# Design review: a minibinder for a DUF2007 domain-containing protein

The target is a DUF2007 domain-containing protein from Bacteroidota, and the sequence here may be one domain of it. The site is mostly helical, with a hydrophobic patch bordered by charged side chains and the target's C-terminus.

Target sequence: MEKDWMKAYGFKDMYLAEIAKQVLADRNIPSIILNKQDSSYQTFGEIEIYVHRDNLIRAKALLKEIEH

The starting design, an 84-residue helical minibinder: NKELRRLVEEALETFEEEGDPKKAYAMLASTAGKARAVRAKGSEKEKAFYTEAIIKILKAQFHIVAGREDDAIRAMEEAIKHLQ

In silico complex, binder last:
Amino acid sequence: MEKDWMKAYGFKDMYLAEIAKQVLADRNIPSIILNKQDSSYQTFGEIEIYVHRDNLIRAKALLKEIEH
Amino acid sequence: NKELRRLVEEALETFEEEGDPKKAYAMLASTAGKARAVRAKGSEKEKAFYTEAIIKILKAQFHIVAGREDDAIRAMEEAIKHLQ
Repeated sequence: MEKDWMKAYGFKDMYLAEIAKQVLADRNIPSIILNKQDSSYQTFGEIEIYVHRDNLIRAKALLKEIEH
Repeated sequence: NKELRRLVEEALETFEEEGDPKKAYAMLASTAGKARAVRAKGSEKEKAFYTEAIIKILKAQFHIVAGREDDAIRAMEEAIKHLQ
């Protein structure tokens, strides 16, 4: 069995990603943070938030709203 | 309702007049926590109301971290308006 977890949004720092995760949690959307900046060689990688595909459209809309 | 609004108003004053974004951020975190506690005890209608307030508070924190001062002020004002 395989669940499709998809990138909903990317952020340039971990604080922003953690706030986004709280927004999703308050709307009952589970999410996972994947820090692609964890390598010491990377300065242009992203900290990404993944959600289940069933929640992708809702999650994208919520995170777009808080950014603007 | 009035207590949460006052706490956001204090955070806005701290951010805008005192020029202390770190303190304002912490005040908003505390206020969001209190709003979640009140939400947990509420009816379905009250849960929706407080969820919206919490999202606006989190939006303000997002913009403080992002360094977008005008957006942070607007988000705090939106939260205040929502709470009254």

The binder's helix 3 lays Ile55, Leu58, Phe62 and Val65 across the patch, which includes target Leu16, Ile19 and Val23. From helix 2, binder Arg36 and Arg39 pair with target Asp26. All structures and binding changes described here are computed, and none has been confirmed experimentally. Each design is made from, and compared with, the best so far, called the incumbent.

## Tyr25→Phe and Glu78→Ser

Binder Tyr25, on helix 2, only grazes target Tyr15 and Ile19, while Glu78, on helix 4, has no stable contact. The predicted effect of mutating both is strongly positive, and this design becomes the incumbent.

Phe25 rests against target Ile19, Ser78 makes no lasting contact, and binder Lys59 gains a hydrogen bond to the backbone of target Glu65. Removing the hydroxyl may suit the ring to its nonpolar neighbour, but neither mutation is tested alone.

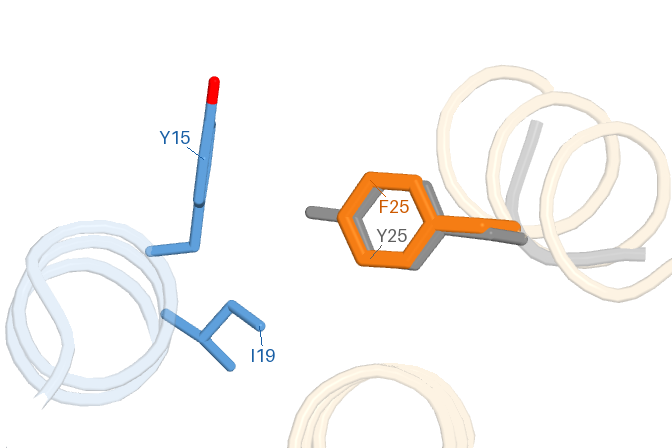
Tyr25→Phe near target Tyr15 and Ile19, with the old side chain gray, the new one orange and target residues blue. Throughout, dashed lines are the polar contacts of just the one model drawn; the discussion ignores those that don't recur across predictions.

## Val65→Tyr

Binder Val65, on helix 3, sits against target Leu16 and Ile19. With tyrosine here, the predicted effect is negative, so valine stays.

Tyr65 hydrogen-bonds to target Asp13 and contacts Asp13, Tyr15 and Leu16, but no longer Ile19. A compact nonpolar side chain probably fits this spot better than a long ring, even one that adds a hydrogen bond.

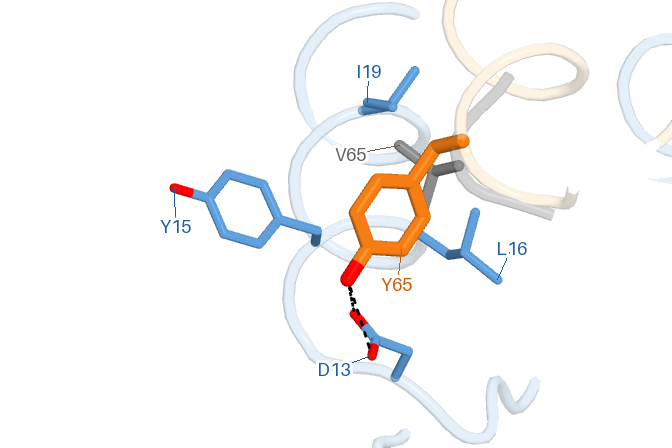
Val65→Tyr with target Asp13, Tyr15, Leu16 and Ile19.

## Ala48→Glu

Binder Ala48, on helix 3, has no consistent contact with the target. Glutamate has a positive predicted effect and is carried forward.

Glu48 forms a salt bridge with target Arg27. The gain likely comes from placing a negative charge within reach of that arginine.

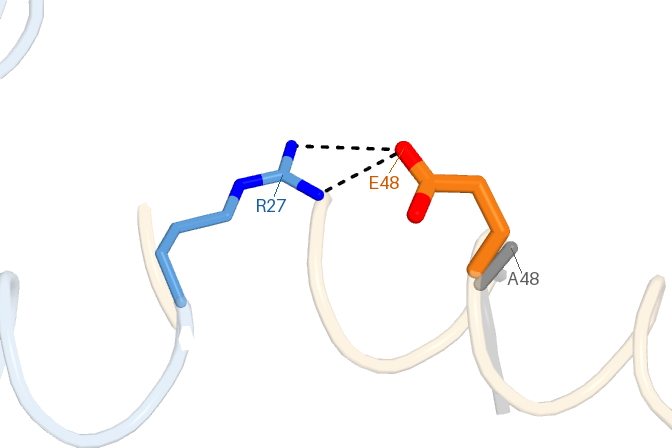
Ala48→Glu beside target Arg27.

## Glu48→Asp

This mutation shortens the binder side chain paired with target Arg27 by one methylene. The predicted effect is strongly negative, and the incumbent keeps Glu48.

Asp48 holds no steady contact. Since the charge is unchanged, the likely problem is insufficient reach.

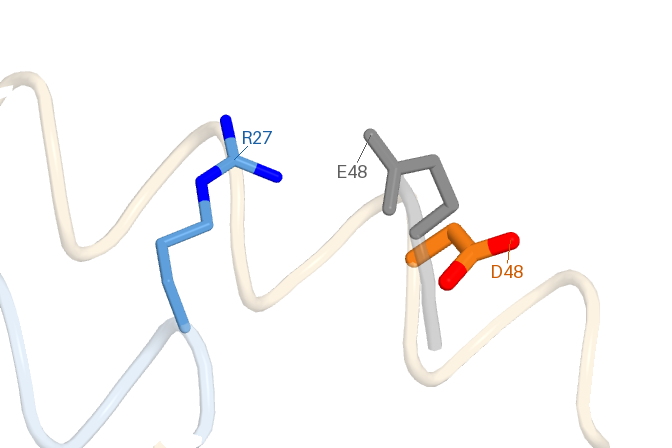
Glu48→Asp beside target Arg27.

## Asp71→Lys

On helix 4, binder Asp71 has no regular partner on the target. Reversing its charge gives a positive predicted effect and a new incumbent.

Lys71 lies against the target's last residue, His68, and hydrogen-bonds to its backbone. Binder His63 also gains a hydrogen bond to the backbone of target Glu67. A long, positive side chain plausibly suits this acidic end of the target better than a short, negative one.

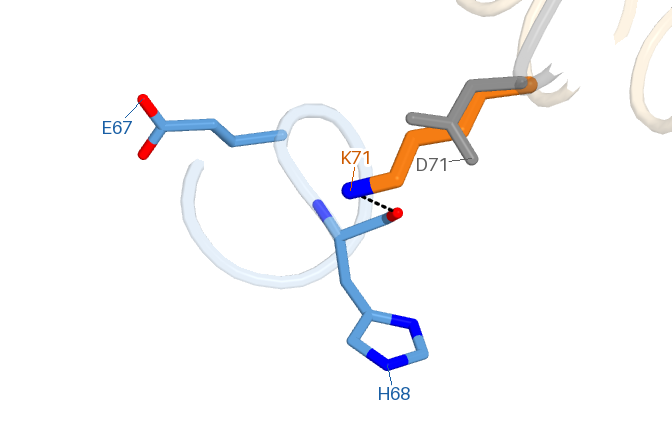
Asp71→Lys with target Glu67 and His68.

## Glu13→His and Ile55→Met

Binder Glu13, on helix 1, makes no stable contact, whereas Ile55, on helix 3, meets target Val23. Together the mutations have a neutral predicted effect, and neither is kept.

His13 remains unengaged. Met55 retains target Val23 and extends to Asp26 and Arg27. The flexible side chain seems to be accommodated, though the extra contacts bring no evident benefit in this pairing.

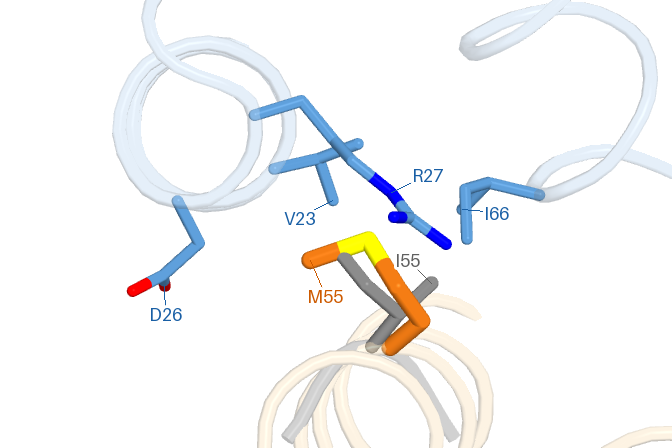
Ile55→Met among target Val23, Asp26, Arg27 and Ile66.

## Arg68→Asn

Arg68, in a binder loop, only brushes target Glu67 in the incumbent. Asparagine leaves the prediction essentially unchanged, and the incumbent stands.

Asn68 has no persistent contact, which suggests that the arginine's light touch contributes little.

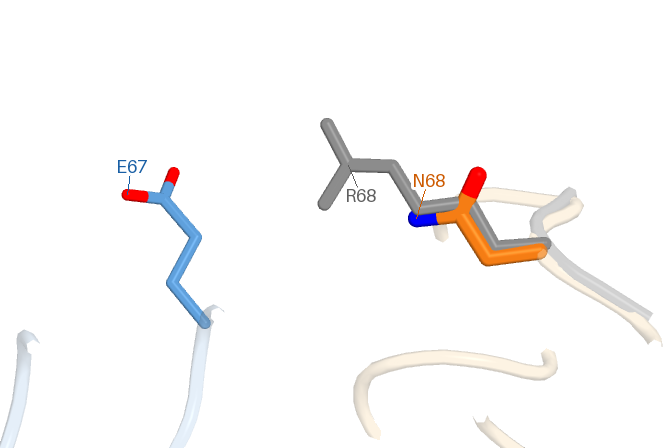
Arg68→Asn near target Glu67.

## Ile55→Pro

Proline replaces binder Ile55, the helix 3 residue resting on target Val23. The predicted effect is large and negative, so isoleucine remains.

Pro55 only skims target Arg27 and Ile66. Binder Glu48 and Thr51 lose their contacts with Arg27, and binder His63 loses its hydrogen bond to target Glu67. Proline lacks the backbone NH that a helix needs, so it probably distorts helix 3 as well as giving up the Val23 contact.

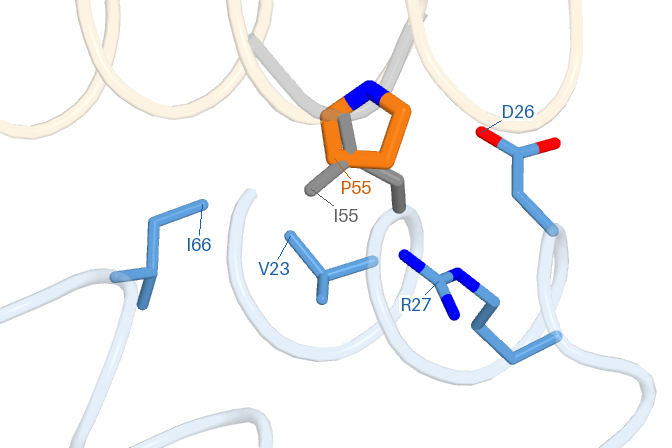
Ile55→Pro among target Val23, Asp26, Arg27 and Ile66.

## Arg36→Glu and Glu48→Lys

Binder Arg36 hydrogen-bonds to target Gln22 and forms a salt bridge with Asp26, while binder Glu48 pairs with target Arg27. Reversing both charges has a strongly negative predicted effect, and the design is dropped.

The binder can no longer be placed reliably on the target, so its contacts are unknown. Each mutation would put like charges together, a plausible cause, but their contributions cannot be separated.

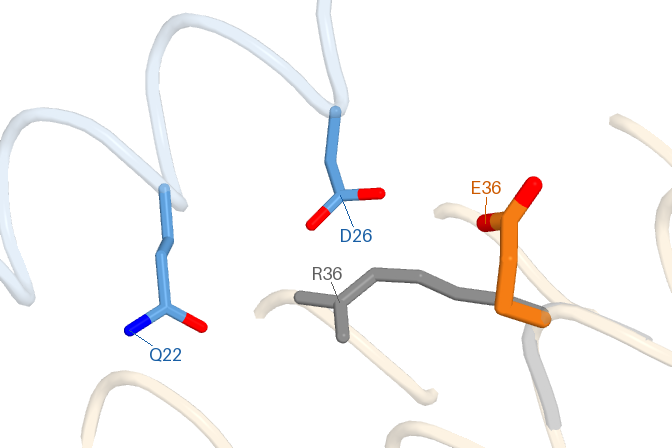
Arg36→Glu with target Gln22 and Asp26, the variant overlaid on the earlier design's pose.

## His63→Tyr

Binder His63, on helix 3, hydrogen-bonds to the backbone of target Ile66 and Glu67 and leans on Glu67. For tyrosine, the predicted effect is strongly negative, and histidine is retained.

Tyr63 bonds to and packs against target Ile66 alone, and binder Lys59 loses its hydrogen bond to the backbone of target Glu65. The larger ring may disturb the close fit along this stretch of backbone.

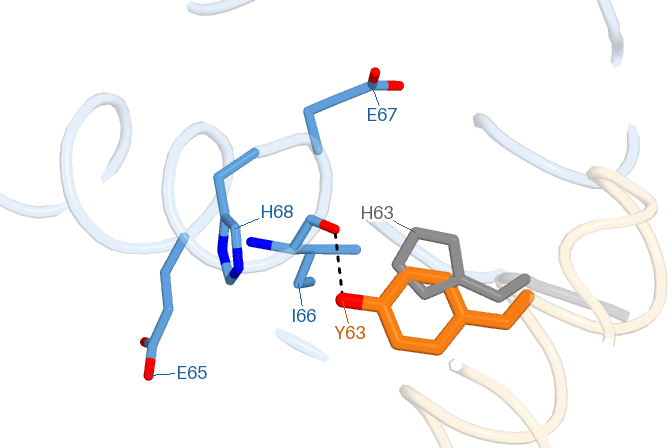
His63→Tyr with target Glu65, Ile66, Glu67 and His68.

## Lys59→Asn and His63→Tyr

Binder Lys59, on helix 3, holds target Glu65 through a salt bridge and a backbone hydrogen bond, and contacts Ile66. One turn along, binder His63 engages target Ile66 and Glu67. Mutating both has a large negative predicted effect, leaving the incumbent in place.

No dependable binding arrangement emerges. Asparagine lacks lysine's charge and reach, which may add to the damage, but Tyr63 is already costly alone.

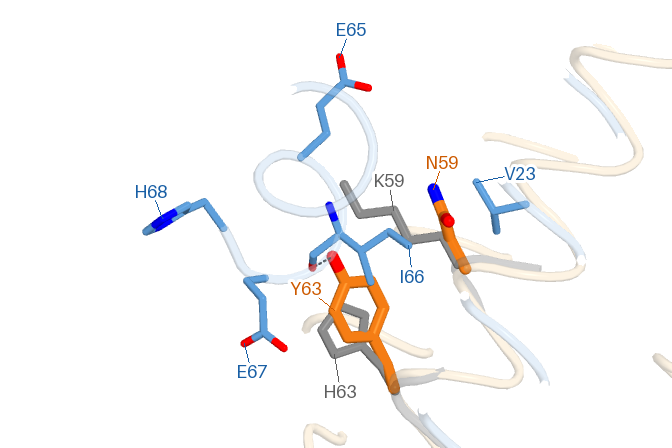
Lys59→Asn and His63→Tyr with target Val23 and Glu65 through His68.

## Ile55→Trp

Here binder Ile55, in contact with target Val23, becomes tryptophan. The predicted effect is strongly negative, and the mutation is discarded.

Trp55 touches target Val23, Leu62, Glu65 and Ile66. Binder Glu52 gains a salt bridge to target Arg27, and binder Lys71 a hydrogen bond to the backbone of target Glu67. However, binder Glu48 loses its salt bridge, and binder Lys59 loses both polar links to target Glu65. The bulky ring seems to shift the interface into a less favorable arrangement.

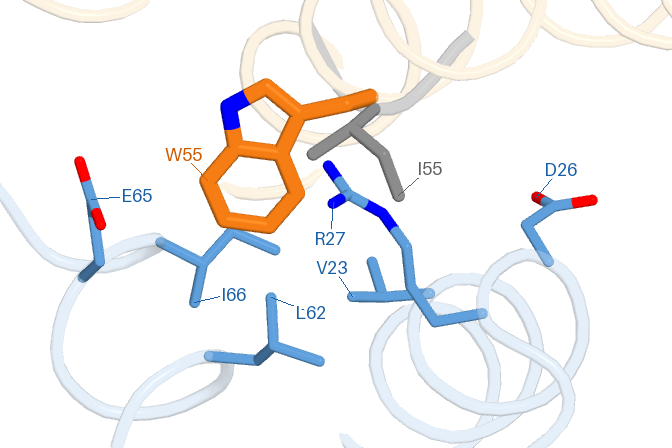
Ile55→Trp among target Val23, Asp26, Arg27, Leu62, Glu65 and Ile66.

## Arg36→Ala

This design truncates the binder arginine that engages target Gln22 and Asp26. A strongly negative predicted effect follows, so Arg36 stays.

Ala36 makes no stable contact, and binder His63 loses its hydrogen bond to target Glu67. The arginine appears to be an anchor for which nearby binder Arg39 cannot compensate.

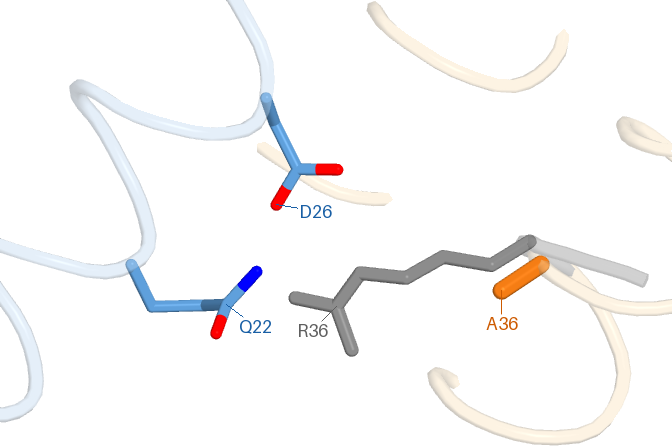
Arg36→Ala beside target Gln22 and Asp26.

## Glu48→Arg

Arginine takes the place of binder Glu48, the partner of target Arg27. The predicted effect is negative, and glutamate is kept.

Arg48 finds no steady partner, so the lost salt bridge is again the likely cause. The contacts do not explain why reversing the charge costs less than shortening to aspartate.

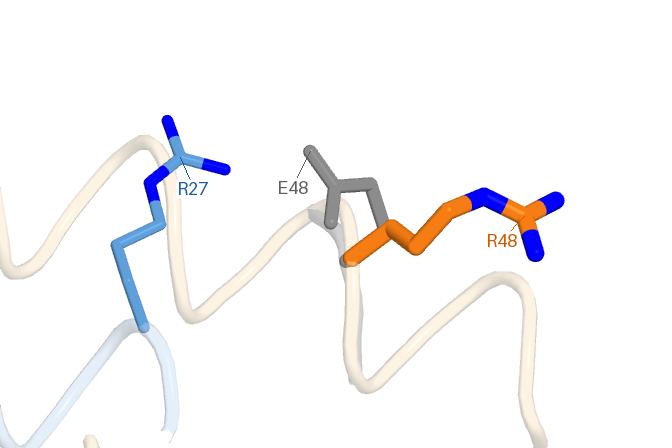
Glu48→Arg beside target Arg27.

## Ala66→Lys

Binder Ala66, on helix 3, has only marginal contact with target Leu16. With lysine the predicted effect is neutral, and the incumbent is unchanged.

Lys66 packs against target Leu16 and forms a salt bridge with Glu67. Meanwhile, binder His63 loses its hydrogen bond to Glu67, and binder Val65 loses contact with target Ile19. The gains and losses may cancel.

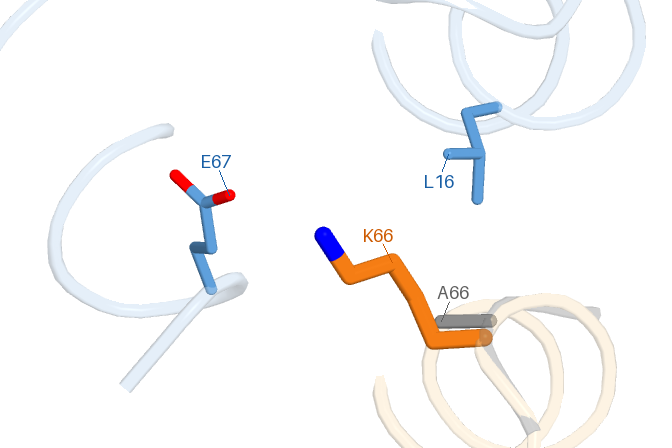
Ala66→Lys with target Leu16 and Glu67.

## Glu48→Asp and Leu58→Phe

On the binder's helix 3, Glu48 pairs with target Arg27, and Leu58 covers target Gln22 and Val23. The combined predicted effect is strongly negative, so neither mutation goes forward.

Asp48 again lacks a partner, while Phe58 keeps leucine's contacts and adds target Asp26. Binder Ile55 comes off target Val23, and binder Lys59 loses its polar links to target Glu65. The ring may crowd its neighbours, but Asp48 alone is enough for a large decline.

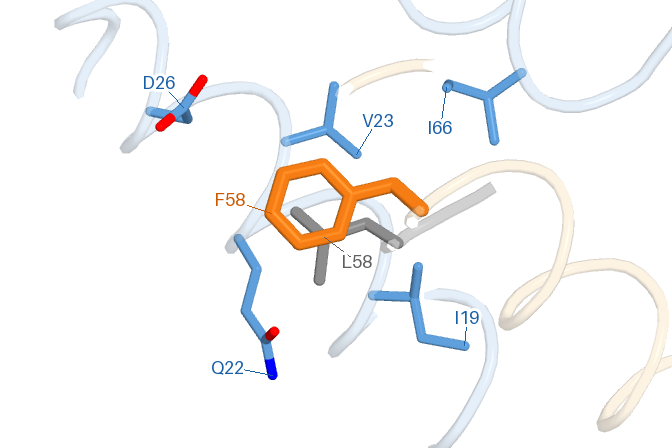
Leu58→Phe among target Ile19, Gln22, Val23, Asp26 and Ile66.

## Val65→Glu and Ala66→Thr

In the incumbent, binder Val65 contacts target Tyr15, Leu16 and Ile19, and binder Ala66 just reaches Leu16. The predicted effect of the pair is negative, and the incumbent holds.

Glu65 keeps target Tyr15 and Leu16 but exchanges Ile19 for the similarly charged Asp13. Thr66 rests on Leu16, and binder His63 loses its hydrogen bond to target Glu67. Repulsion and poorer nonpolar packing are plausible causes, although neither mutation is isolated.

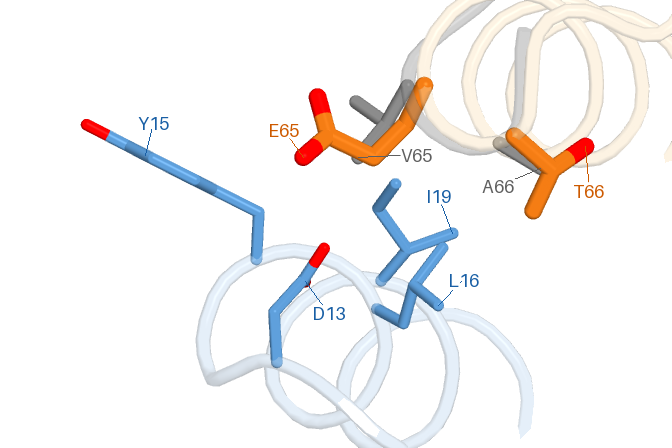
Val65→Glu and Ala66→Thr with target Asp13, Tyr15, Leu16 and Ile19.

## Tyr25→Phe, Ala48→Glu, Asp71→Lys and Glu78→Ser together

The best design overall carries these four mutations. Their predicted effect relative to the start is strongly positive, and the interface is modelled with confidence.

Final sequence: NKELRRLVEEALETFEEEGDPKKAFAMLASTAGKARAVRAKGSEKEKEFYTEAIIKILKAQFHIVAGREDKAIRAMESAIKHLQ

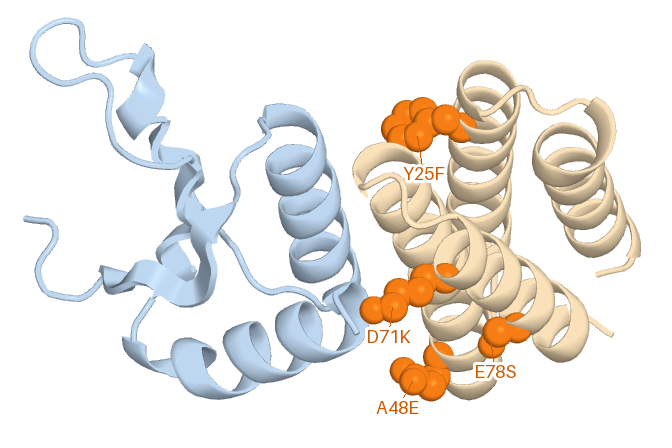
The whole final complex, with the target pale blue, the binder pale orange and side chains that differ from the start as orange spheres.

## What this target wants from a binder

The predictions favor an intact helix 3 with a closely fitting nonpolar face. Binder Phe62, never varied, spans target Phe11, Leu16, Ile19, Ile66 and Glu67. Around it, aliphatic side chains of modest size suit binder positions 55, 58 and 65, with methionine apparently tolerated at 55. Binder Phe25 adds packing on target Ile19, though its benefit is seen only together with Ser78.

Around this patch, the predictions favor long side chains of complementary charge: binder Arg36 for target Gln22 and Asp26, alongside the unvaried Arg39, and binder Glu48 for target Arg27. At the target's C-terminus, they favor hydrogen bonds to the backbone, supplied by binder Lys59, His63 and Lys71.

On the binder, they argue against proline or tryptophan at 55, tyrosine at 63 or 65, a shorter or positive residue at 48, removal of Arg36, and probably an acid at 65 near target Asp13. Extra contacts bring no predicted gain in these designs when they displace existing ones.